# A helical minibinder against a DUF4325 domain-containing protein

The target is a DUF4325 domain-containing protein from a Deltaproteobacteria bacterium.

Target sequence: MARRARIWTWDRGNRLLDMDGPAALLAPVLETVLNGGLWREFKKFPSDTLNRLLPRVAVPSNIRRLVEIWIEEHQRAAA

Starting binder, the first reference: QRESRREEANLEFRLETVITILERSGNLELVEELRKKKKEKGGGFSRPEVIRILRKHGQEEFVEFFQD

This is the structural model for those sequences.
Amino acid sequence: MARRARIWTWDRGNRLLDMDGPAALLAPVLETVLNGGLWREFKKFPSDTLNRLLPRVAVPSNIRRLVEIWIEEHQRAAA
Amino acid sequence: QRESRREEANLEFRLETVITILERSGNLELVEELRKKKKEKGGGFSRPEVIRILRKHGQEEFVEFFQD
Repeated sequence: MARRARIWTWDRGNRLLDMDGPAALLAPVLETVLNGGLWREFKKFPSDTLNRLLPRVAVPSNIRRLVEIWIEEHQRAAA
Repeated sequence: QRESRREEANLEFRLETVITILERSGNLELVEELRKKKKEKGGGFSRPEVIRILRKHGQEEFVEFFQD
């Protein structure tokens, strides 16, 4: 069952993206979301998707660390 | 300035993310205090005030995201 979210970025507009889809398609979008500080778009990414994509994005180390903490908290709660 | 606007967006992102983490971990008094201060500033916030509030509630691990 596909998990899809509508993600907006200034360079791509609104796109309906498969959260289980290829990292090659998702990582550039997440990179723009994180570097642009697009909080409302960021929160649409499931934590397992974030974990899969995070190694493939170029973001500042403080942003990376904060997203890692977010992932840990969301995975703790799901357990 | 372009760098200033990017920094403000980045800081807002960090604050919202920290607030959500703290809310999920049950730190509700802290979350209420942070949200109140953000609202009083019209959506902006003071780095020193956020740091002060985090330390008041023993949340030292998040202070680093608002320093420098």

Nothing here was measured: the structures are computed models, and every statement about binding is a computed prediction.

## Phe13 and the phenylalanines of helix 4

The first step combines three mutations in the binder: Phe13 to Leu, Ser25 to Lys and Glu64 to Phe. The result is a far poorer predicted binder, so the reference stays. Phe13, on helix 1, rests against the target's Leu34, Gly37, Trp39, Phe42 and Ile63; Leu13 keeps only the first three. Lys25 gains a salt bridge with target Glu73, and Phe64, on helix 4, packs against Asn62, while the binder's Ile21 lets go of Glu73. Leucine is smaller than phenylalanine and has no ring, which may be why it covers less of this patch.

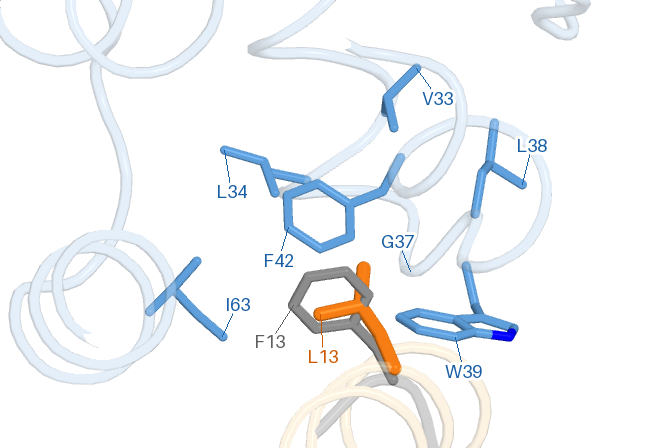
Close-up of Phe13 to Leu, old side chain gray and new one orange, with target residues including Leu34, Gly37, Trp39, Phe42 and Ile63 in blue. Here and below, any dashes link polar atoms that lie close in one sampled model; the text goes by what most predictions agree on, which may be fewer bonds.

The next step changes helix 1 alone: Glu16 to Leu, Val18 to Pro and Arg24 to Lys. Predicted affinity falls sharply, and the reference is unchanged. In the reference, Glu16 lies against Trp39, Val18 against Leu66, and Arg24 against Glu73 and His74. The model cannot place the variant reliably, so there are no new contacts to compare. Proline is a likely contributor, since it disrupts the hydrogen bonding that holds a helix together.

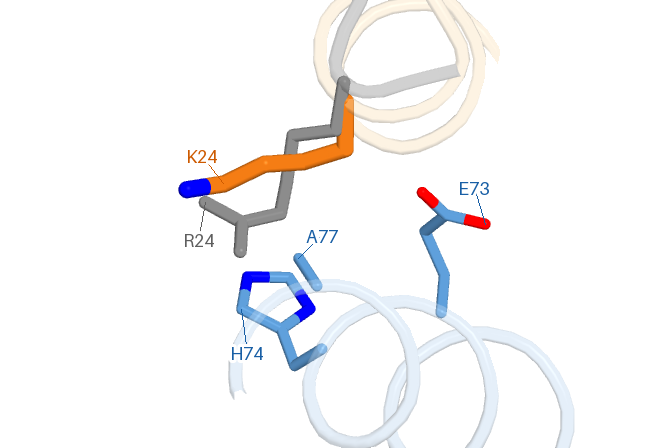
Close-up of Arg24 to Lys, the variant laid onto the earlier design's pose, near target residues Glu73, His74 and Ala77.

Now Arg6 becomes Lys, Phe13 to Trp is tried, and Phe65 changes to Leu. This trio is far inferior by the score and is not carried forward. Arg6 only grazes Asn35 in the reference, whereas Phe13 and Phe65 both make broad contact, Phe65 with Asn62, Arg65, Leu66 and Ile69 of the target. Again the variant has no dependable position. Tryptophan may simply be too large for the space Phe13 occupies, but the trio cannot separate that from the loss of the ring at 65.

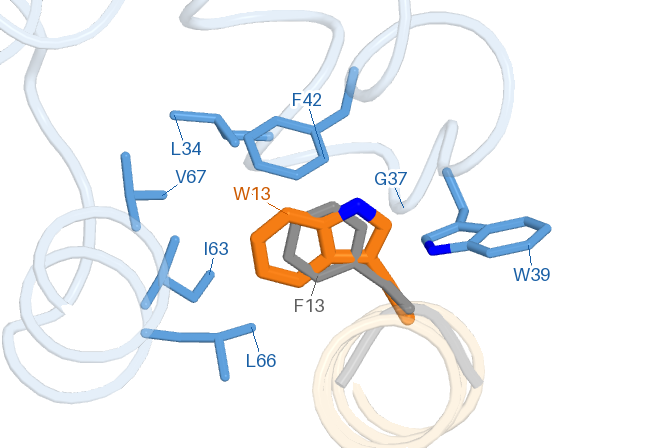
Close-up of Phe13 to Trp, with target residues including Leu34, Trp39, Phe42 and Ile63.

The following step pairs Phe13 to Tyr with two helix 4 mutations, Phe62 to Ser and Phe65 to Leu. It is predicted to be strongly deleterious, leaving the reference in place. Phe62 normally packs against Ile69, next to the area Phe65 covers. No trustworthy pose emerges for the variant. Tyrosine keeps the ring at 13 but adds a polar hydroxyl, and serine is small and polar, so a plausible reading is that this greasy surface tolerates neither well.

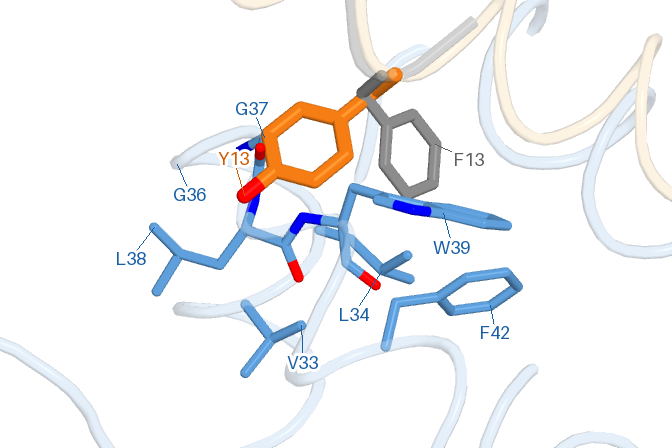
Close-up of Phe13 to Tyr, the variant laid onto the earlier design's pose, with target residues including Leu34, Gly37, Trp39 and Phe42.

## The Glu73 end of helix 1

Here the mutations are Asn10 to Gln, Ile21 to Lys and Arg24 to Asn. The combination is a far poorer predicted binder, and the reference holds. Lys21 forms salt bridges with target Glu72 and Glu73 but gives up Trp70, which Ile21 had covered along with Ile69 and Glu73. Asn24 hydrogen-bonds to Glu73, and Gln10 reaches Trp39. Elsewhere, Phe13 loses Gly37, Arg14 loses Ile63 and Phe62 loses Ile69. The added charge pairing apparently does not repay the lost hydrophobic contact.

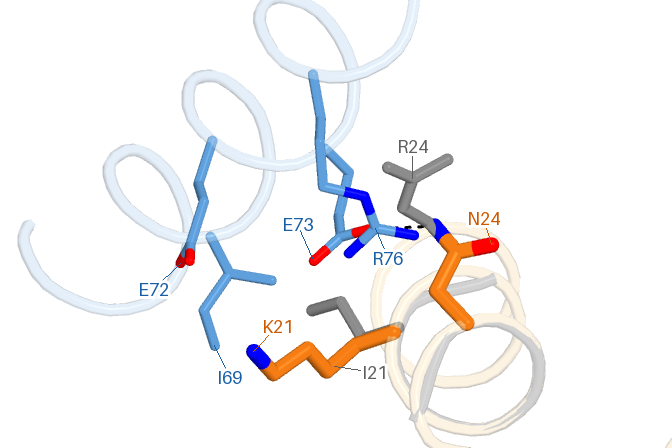
Close-up of Ile21 to Lys and Arg24 to Asn, the old binder laid onto the new pose, with target residues Ile69, Glu72, Glu73 and Arg76.

Asn10 to Met, Arg24 to Ser and Ser25 to Ala come next. Predicted affinity rises, and this design becomes the new reference. Asn10 had only brushed Ile63; Met10 packs on Gly36, Gly37 and Ile63. Ser24 gives up Arg24's contact with His74 but hydrogen-bonds to Glu73, while its backbone bonds to Arg76. The backbone of Ala25 also hydrogen-bonds to Glu73. Methionine's greasy side chain probably suits its site better than polar asparagine, though the three mutations share the credit.

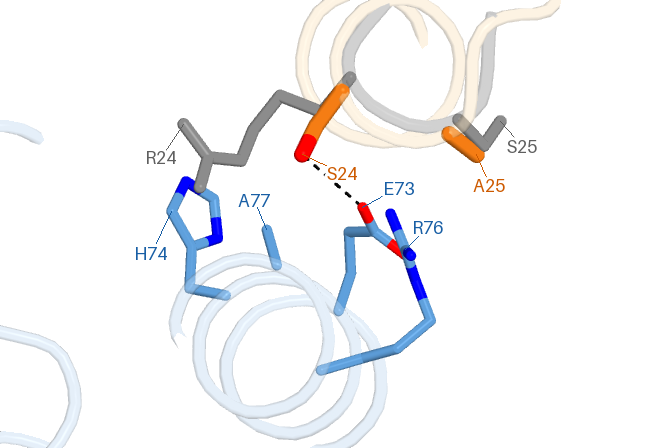
Close-up of Arg24 to Ser and Ser25 to Ala, with target residues Glu73, His74, Arg76 and Ala77.

Against that design, the next step sets Glu16 to Arg, Val18 to Phe and Glu64 to Leu. It is far inferior by the score, so nothing is carried forward. Arg16 still lies against Trp39, Phe18 packs on Leu66 where Val18 made only light contact, and Phe13 gains Ile63. Leu64 merely grazes Asn62, and Phe62 loses Ile69. These modest changes do not explain so large a drop.

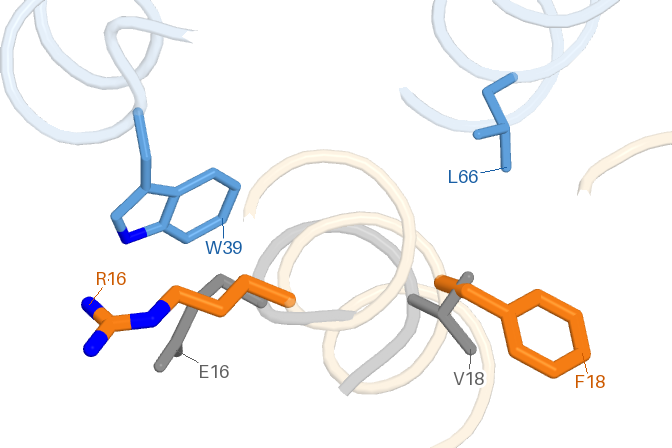
Close-up of Glu16 to Arg and Val18 to Phe, with target residues Trp39 and Leu66.

Thr20 to Gln, Ala25 to Val and Phe65 to Tyr follow. Together they make a far poorer predicted binder, and the reference remains. Gln20 keeps Thr20's contacts with Trp39 and Trp70. Val25 packs on Glu73 but loses the backbone hydrogen bond, and neighboring Ser24 loses both its packing on Glu73 and its backbone bond to Arg76. Of Phe65's four partners, Tyr65 retains only Leu66. Its polar hydroxyl may fit poorly beside Leu66 and Ile69.

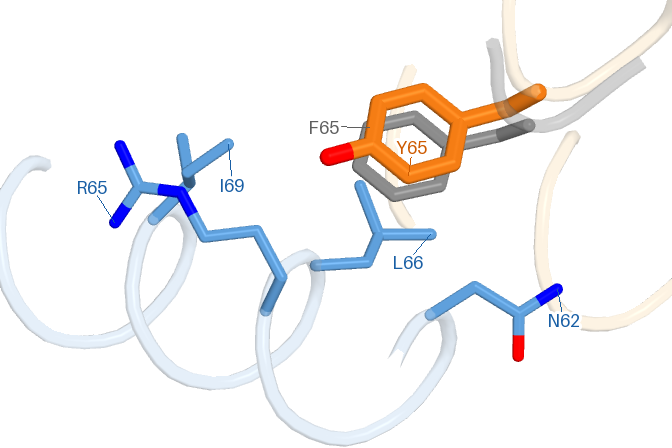
Close-up of Phe65 to Tyr, with target residues Asn62, Arg65, Leu66 and Ile69.

Another step joins Ile21 to Tyr and Ser24 to Thr with Glu61 to Asp on helix 4. The set is predicted to be highly deleterious and is dropped. Ile21 sits on Ile69, Trp70 and Glu73, and Ser24 bonds to Glu73, while Glu61 has no lasting contact with the target. The variant's placement is too uncertain to show what replaces them. Tyrosine is bulkier and more polar than isoleucine, which could count against it here.

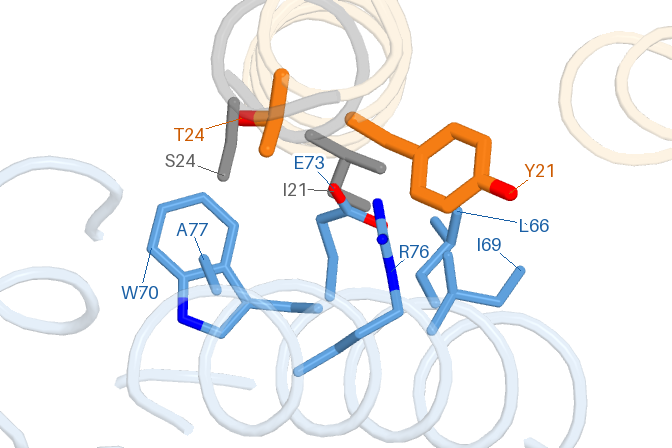
Close-up of Ile21 to Tyr and Ser24 to Thr, with target residues including Ile69, Trp70, Glu73 and Arg76.

## The middle of helix 1

Attention moves to Arg14 to Ser and Thr17 to Leu, made together with Phe65 to Val. The variant is a poorer predicted binder, though not drastically so, and the reference stands. Leu17 keeps Leu66 and Trp70 and adds Trp39 and Phe42. Ser14, however, touches Ile63 and Leu66 only lightly, and Val65 retains Leu66 alone. Met10 trades Gly37 for Asn35, Phe13 gains Leu38 and Val18 gains Leu66. The small Val65 probably cannot cover what phenylalanine did, whatever Leu17 adds.

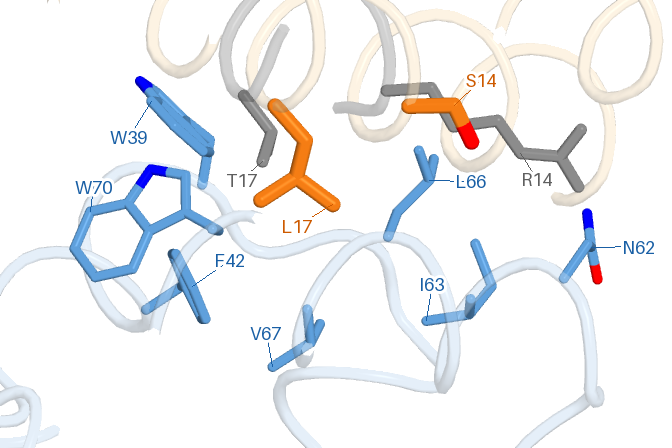
Close-up of Thr17 to Leu and Arg14 to Ser, with target residues including Trp39, Phe42, Ile63, Leu66 and Trp70.

The mutations are now Glu16 to Tyr, Thr17 to Val and Ser24 to His. Their sum is predicted to be neutral, so the reference does not change. Tyr16 stays on Trp39. Val17 extends from Leu66 and Trp70 to Trp39 and Phe42, as Leu17 did. His24 keeps a hydrogen bond to Glu73 and adds His74, but the backbone bond to Arg76 disappears. Phe13 also gains Leu38, and Val18 gains Leu66. Gains and losses may offset one another.

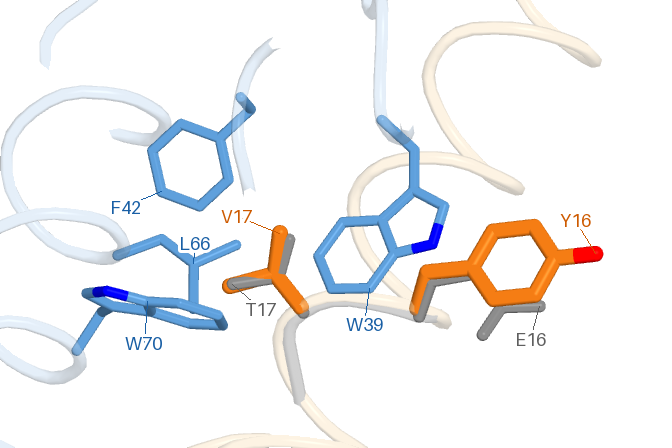
Close-up of Thr17 to Val and Glu16 to Tyr, with target residues Trp39, Phe42, Leu66 and Trp70.

Arg14 to Thr, Ser24 to Arg and Glu61 to Arg form the next set. The score barely distinguishes it from the reference, which is kept. Thr14 still packs on Leu66, so the charge of Arg14 seems unnecessary for that contact. Arg24 abandons Glu73 and instead bonds to and packs on His74. Arg61 does no more than skim Ile69.

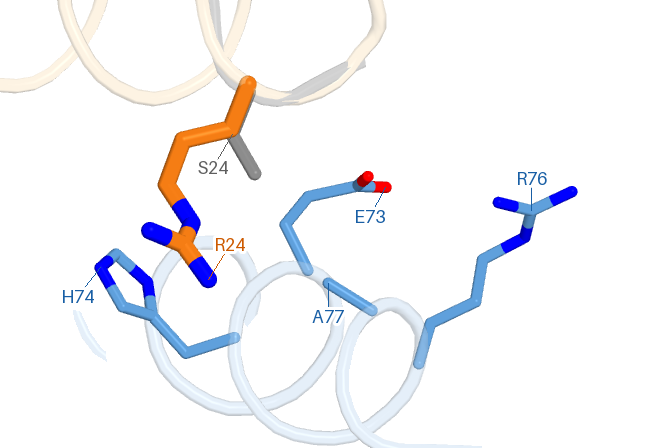
Close-up of Ser24 to Arg, with target residues Glu73, His74, Arg76 and Ala77.

Thr17 to Asn is then tested with two helix 4 mutations, Glu61 to Gln and Phe65 to Tyr. Predicted affinity falls steeply, and the reference survives. Thr17 faces Leu66 and Trp70 in the reference, and Phe65 covers Leu66 and its neighbors. The model does not settle on a position for the variant. Asparagine is more polar than threonine and plausibly a worse match for that hydrophobic pair, but Tyr65 could be equally responsible.

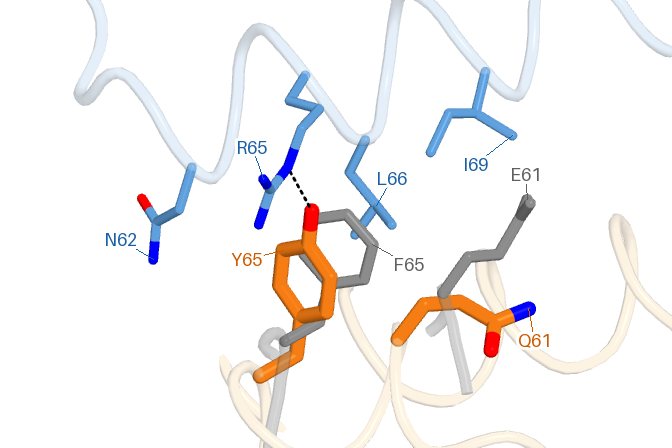
Close-up of Phe65 to Tyr and Glu61 to Gln, with target residues Asn62, Arg65, Leu66 and Ile69.

This step takes Arg14 to Ile, Thr17 to Val and, in a loop, Gly43 to Ala. The product is a better predicted binder and becomes the reference. Ile14 packs on both Ile63 and Leu66, where Arg14 held only Leu66. Val17 reaches Trp39, Phe42, Leu66 and Trp70, and Phe13 adds Leu38. Ala43, like Gly43, makes no steady contact with the target. Greasy side chains at 14 and 17 seem to suit this hydrophobic surface, though the mutations are not tested singly.

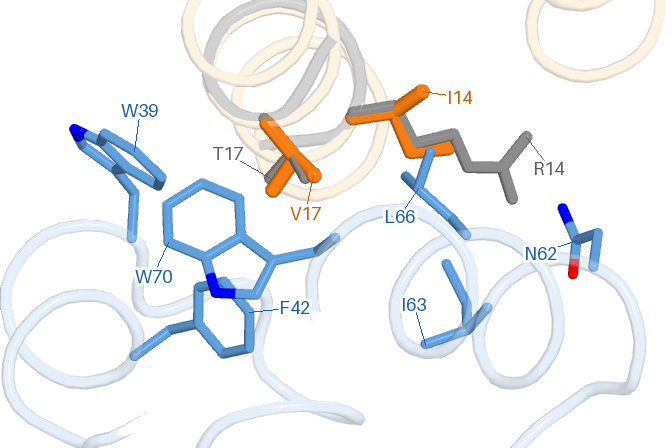
Close-up of Thr17 to Val and Arg14 to Ile, with target residues including Trp39, Phe42, Ile63, Leu66 and Trp70.

## Along the whole helix 1 face

From the new reference, Ile14 goes to Leu, Val18 to Leu and Ser24 to Thr. The outcome is far inferior by the score, and the reference is retained. Leu14 loses Ile63, Leu18 finds no steady partner, and Thr24 packs on Glu73 without Ser24's hydrogen bonds. Ile21 swaps Glu73 for Leu66, Phe13 loses Leu38 and Thr20 loses Trp39. Leucine and isoleucine are equally greasy, so shape, rather than polarity, may matter at 14.

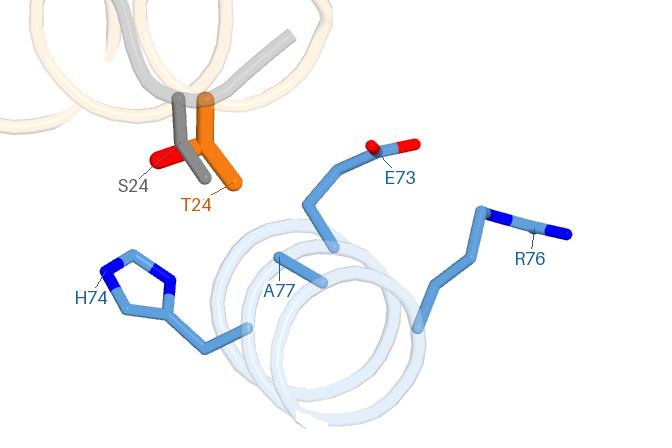
Close-up of Ser24 to Thr, with target residues Glu73, His74, Arg76 and Ala77.

Glu16 to Val, Ala25 to His and Phe62 to Val are combined next. This is a far poorer predicted binder, and the reference is untouched. Val16 stays against Trp39. His25 replaces Ala25's backbone bond to Glu73 with one from its side chain. Val62 loses Ile69, perhaps because it is smaller than phenylalanine. Phe13 exchanges Leu38 for Ile63, Val17 loses Phe42 and Thr20 loses Trp39.

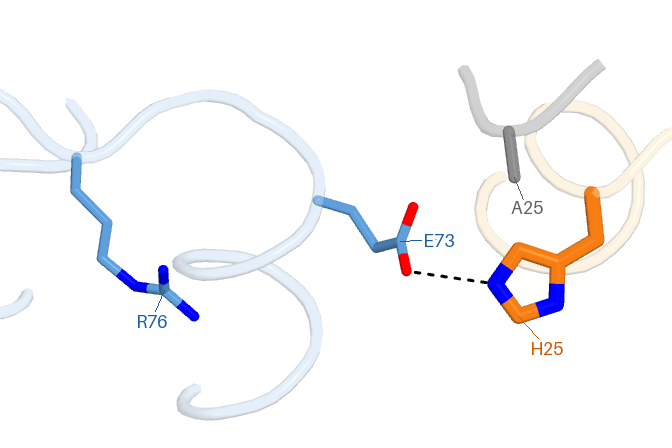
Close-up of Ala25 to His, with target residues Glu73 and Arg76.

Met10 to Leu, Phe13 to Trp and Val17 to Trp make up the following set. It is predicted to be severely deleterious and is set aside. In the reference these residues cover a continuous stretch: Met10 on Asn35, Gly37 and Ile63, Phe13 from Leu34 to Phe42, Val17 on Trp39, Phe42, Leu66 and Trp70. The variant cannot be placed with confidence. Two tryptophans probably add more bulk than this close-packed surface can accept.

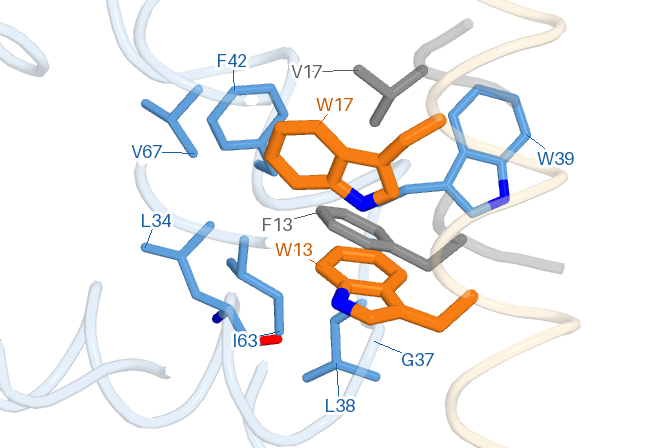
Close-up of Phe13 to Trp and Val17 to Trp, with target residues including Leu34, Trp39, Phe42 and Ile63.

Phe13 to Val, Thr20 to Phe and Ala25 to Tyr are introduced together. Predicted affinity drops heavily; the reference stays as it is. Phe13 is the broad contact with Leu34, Gly37, Leu38, Trp39 and Phe42, Thr20 touches Trp39 and Trp70, and Ala25 contributes its backbone bond to Glu73. No reliable pose shows what becomes of them. Valine is much smaller than phenylalanine, while the other two mutations add large rings, so size is a reasonable suspect throughout.

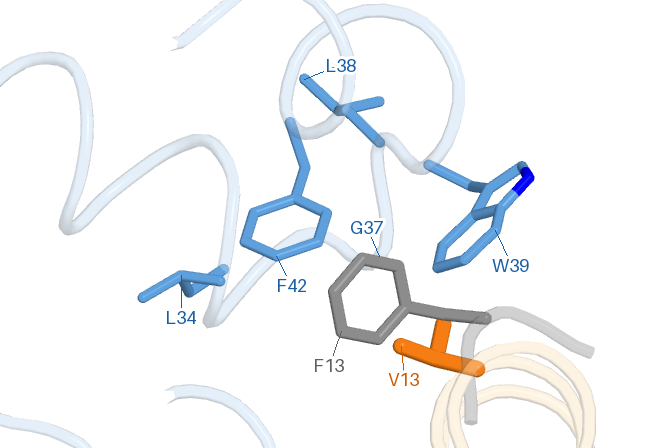
Close-up of Phe13 to Val, with target residues Leu34, Gly37, Leu38, Trp39 and Phe42.

Glu16 to Phe, Val17 to Ile and Thr20 to Gln are the next mutations. The trio is far inferior by the score, and the reference is kept. Phe16 remains on Trp39, but Ile17 and Gln20 both lose that residue, Ile17 holding Phe42, Leu66 and Trp70 and Gln20 only Trp70. The weaker cover of Trp39 may contribute, yet it looks small beside the predicted loss.

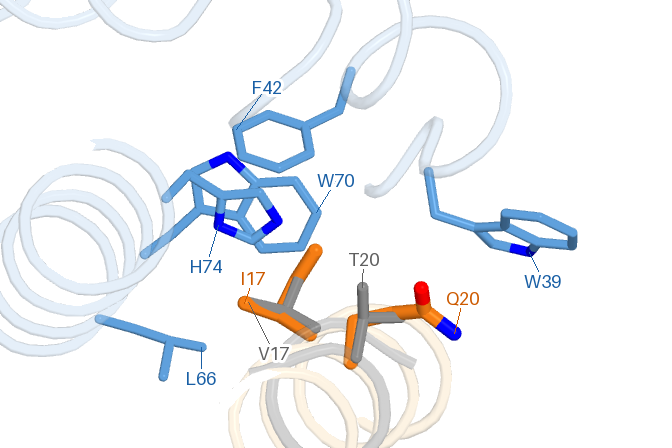
Close-up of Val17 to Ile and Thr20 to Gln, with target residues including Trp39, Phe42, Leu66 and Trp70.

## The design that stands at the end

The best design is the one made by Arg14 to Ile, Thr17 to Val and Gly43 to Ala, on top of Asn10 to Met, Arg24 to Ser and Ser25 to Ala. It is a far better predicted binder than the starting design.

Final binder: QRESRREEAMLEFILEVVITILESAGNLELVEELRKKKKEKGAGFSRPEVIRILRKHGQEEFVEFFQD

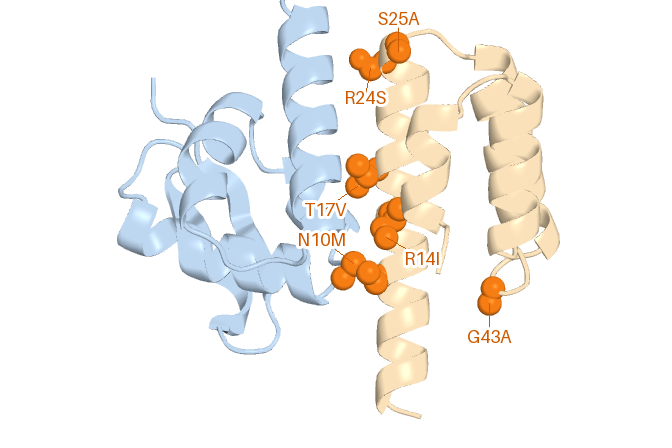
The whole final complex, target pale blue and binder pale orange, with the side chains that differ from the start shown as orange spheres.

## What this target wants from a binder

The predictions favor a mostly hydrophobic helix 1 laid along the target from Leu34 to Glu73, supported by helix 4. Phe13 is the broadest contact: Leu, Val, Tyr and Trp all accompany large losses, so keep phenylalanine. Met10, Ile14 and Val17 favor greasy side chains of moderate size. Leu14, Ile17 and Trp17 all appear in much poorer sets, so greasiness alone is not enough. Ile21 should stay hydrophobic against Ile69 and Trp70; neither Lys nor Tyr fares well there.

Near target Glu73, small residues look best: Ser24, which can hydrogen-bond, and Ala25, whose backbone does so. His24 and Arg24 appear in neutral sets, so 24 has some latitude, but every larger residue tried at 25 accompanies a large loss. On helix 4, keep Phe62 against Ile69 and Phe65 across Asn62, Arg65, Leu66 and Ile69. Glu64, which pairs with target Arg65 in the final model, is also worth keeping.

Avoid proline within helix 1, extra bulk at 17, 20 and 25, and trading hydrophobic contact for charge at 21. Because mutations always came in threes, these are leanings for single positions, not proofs.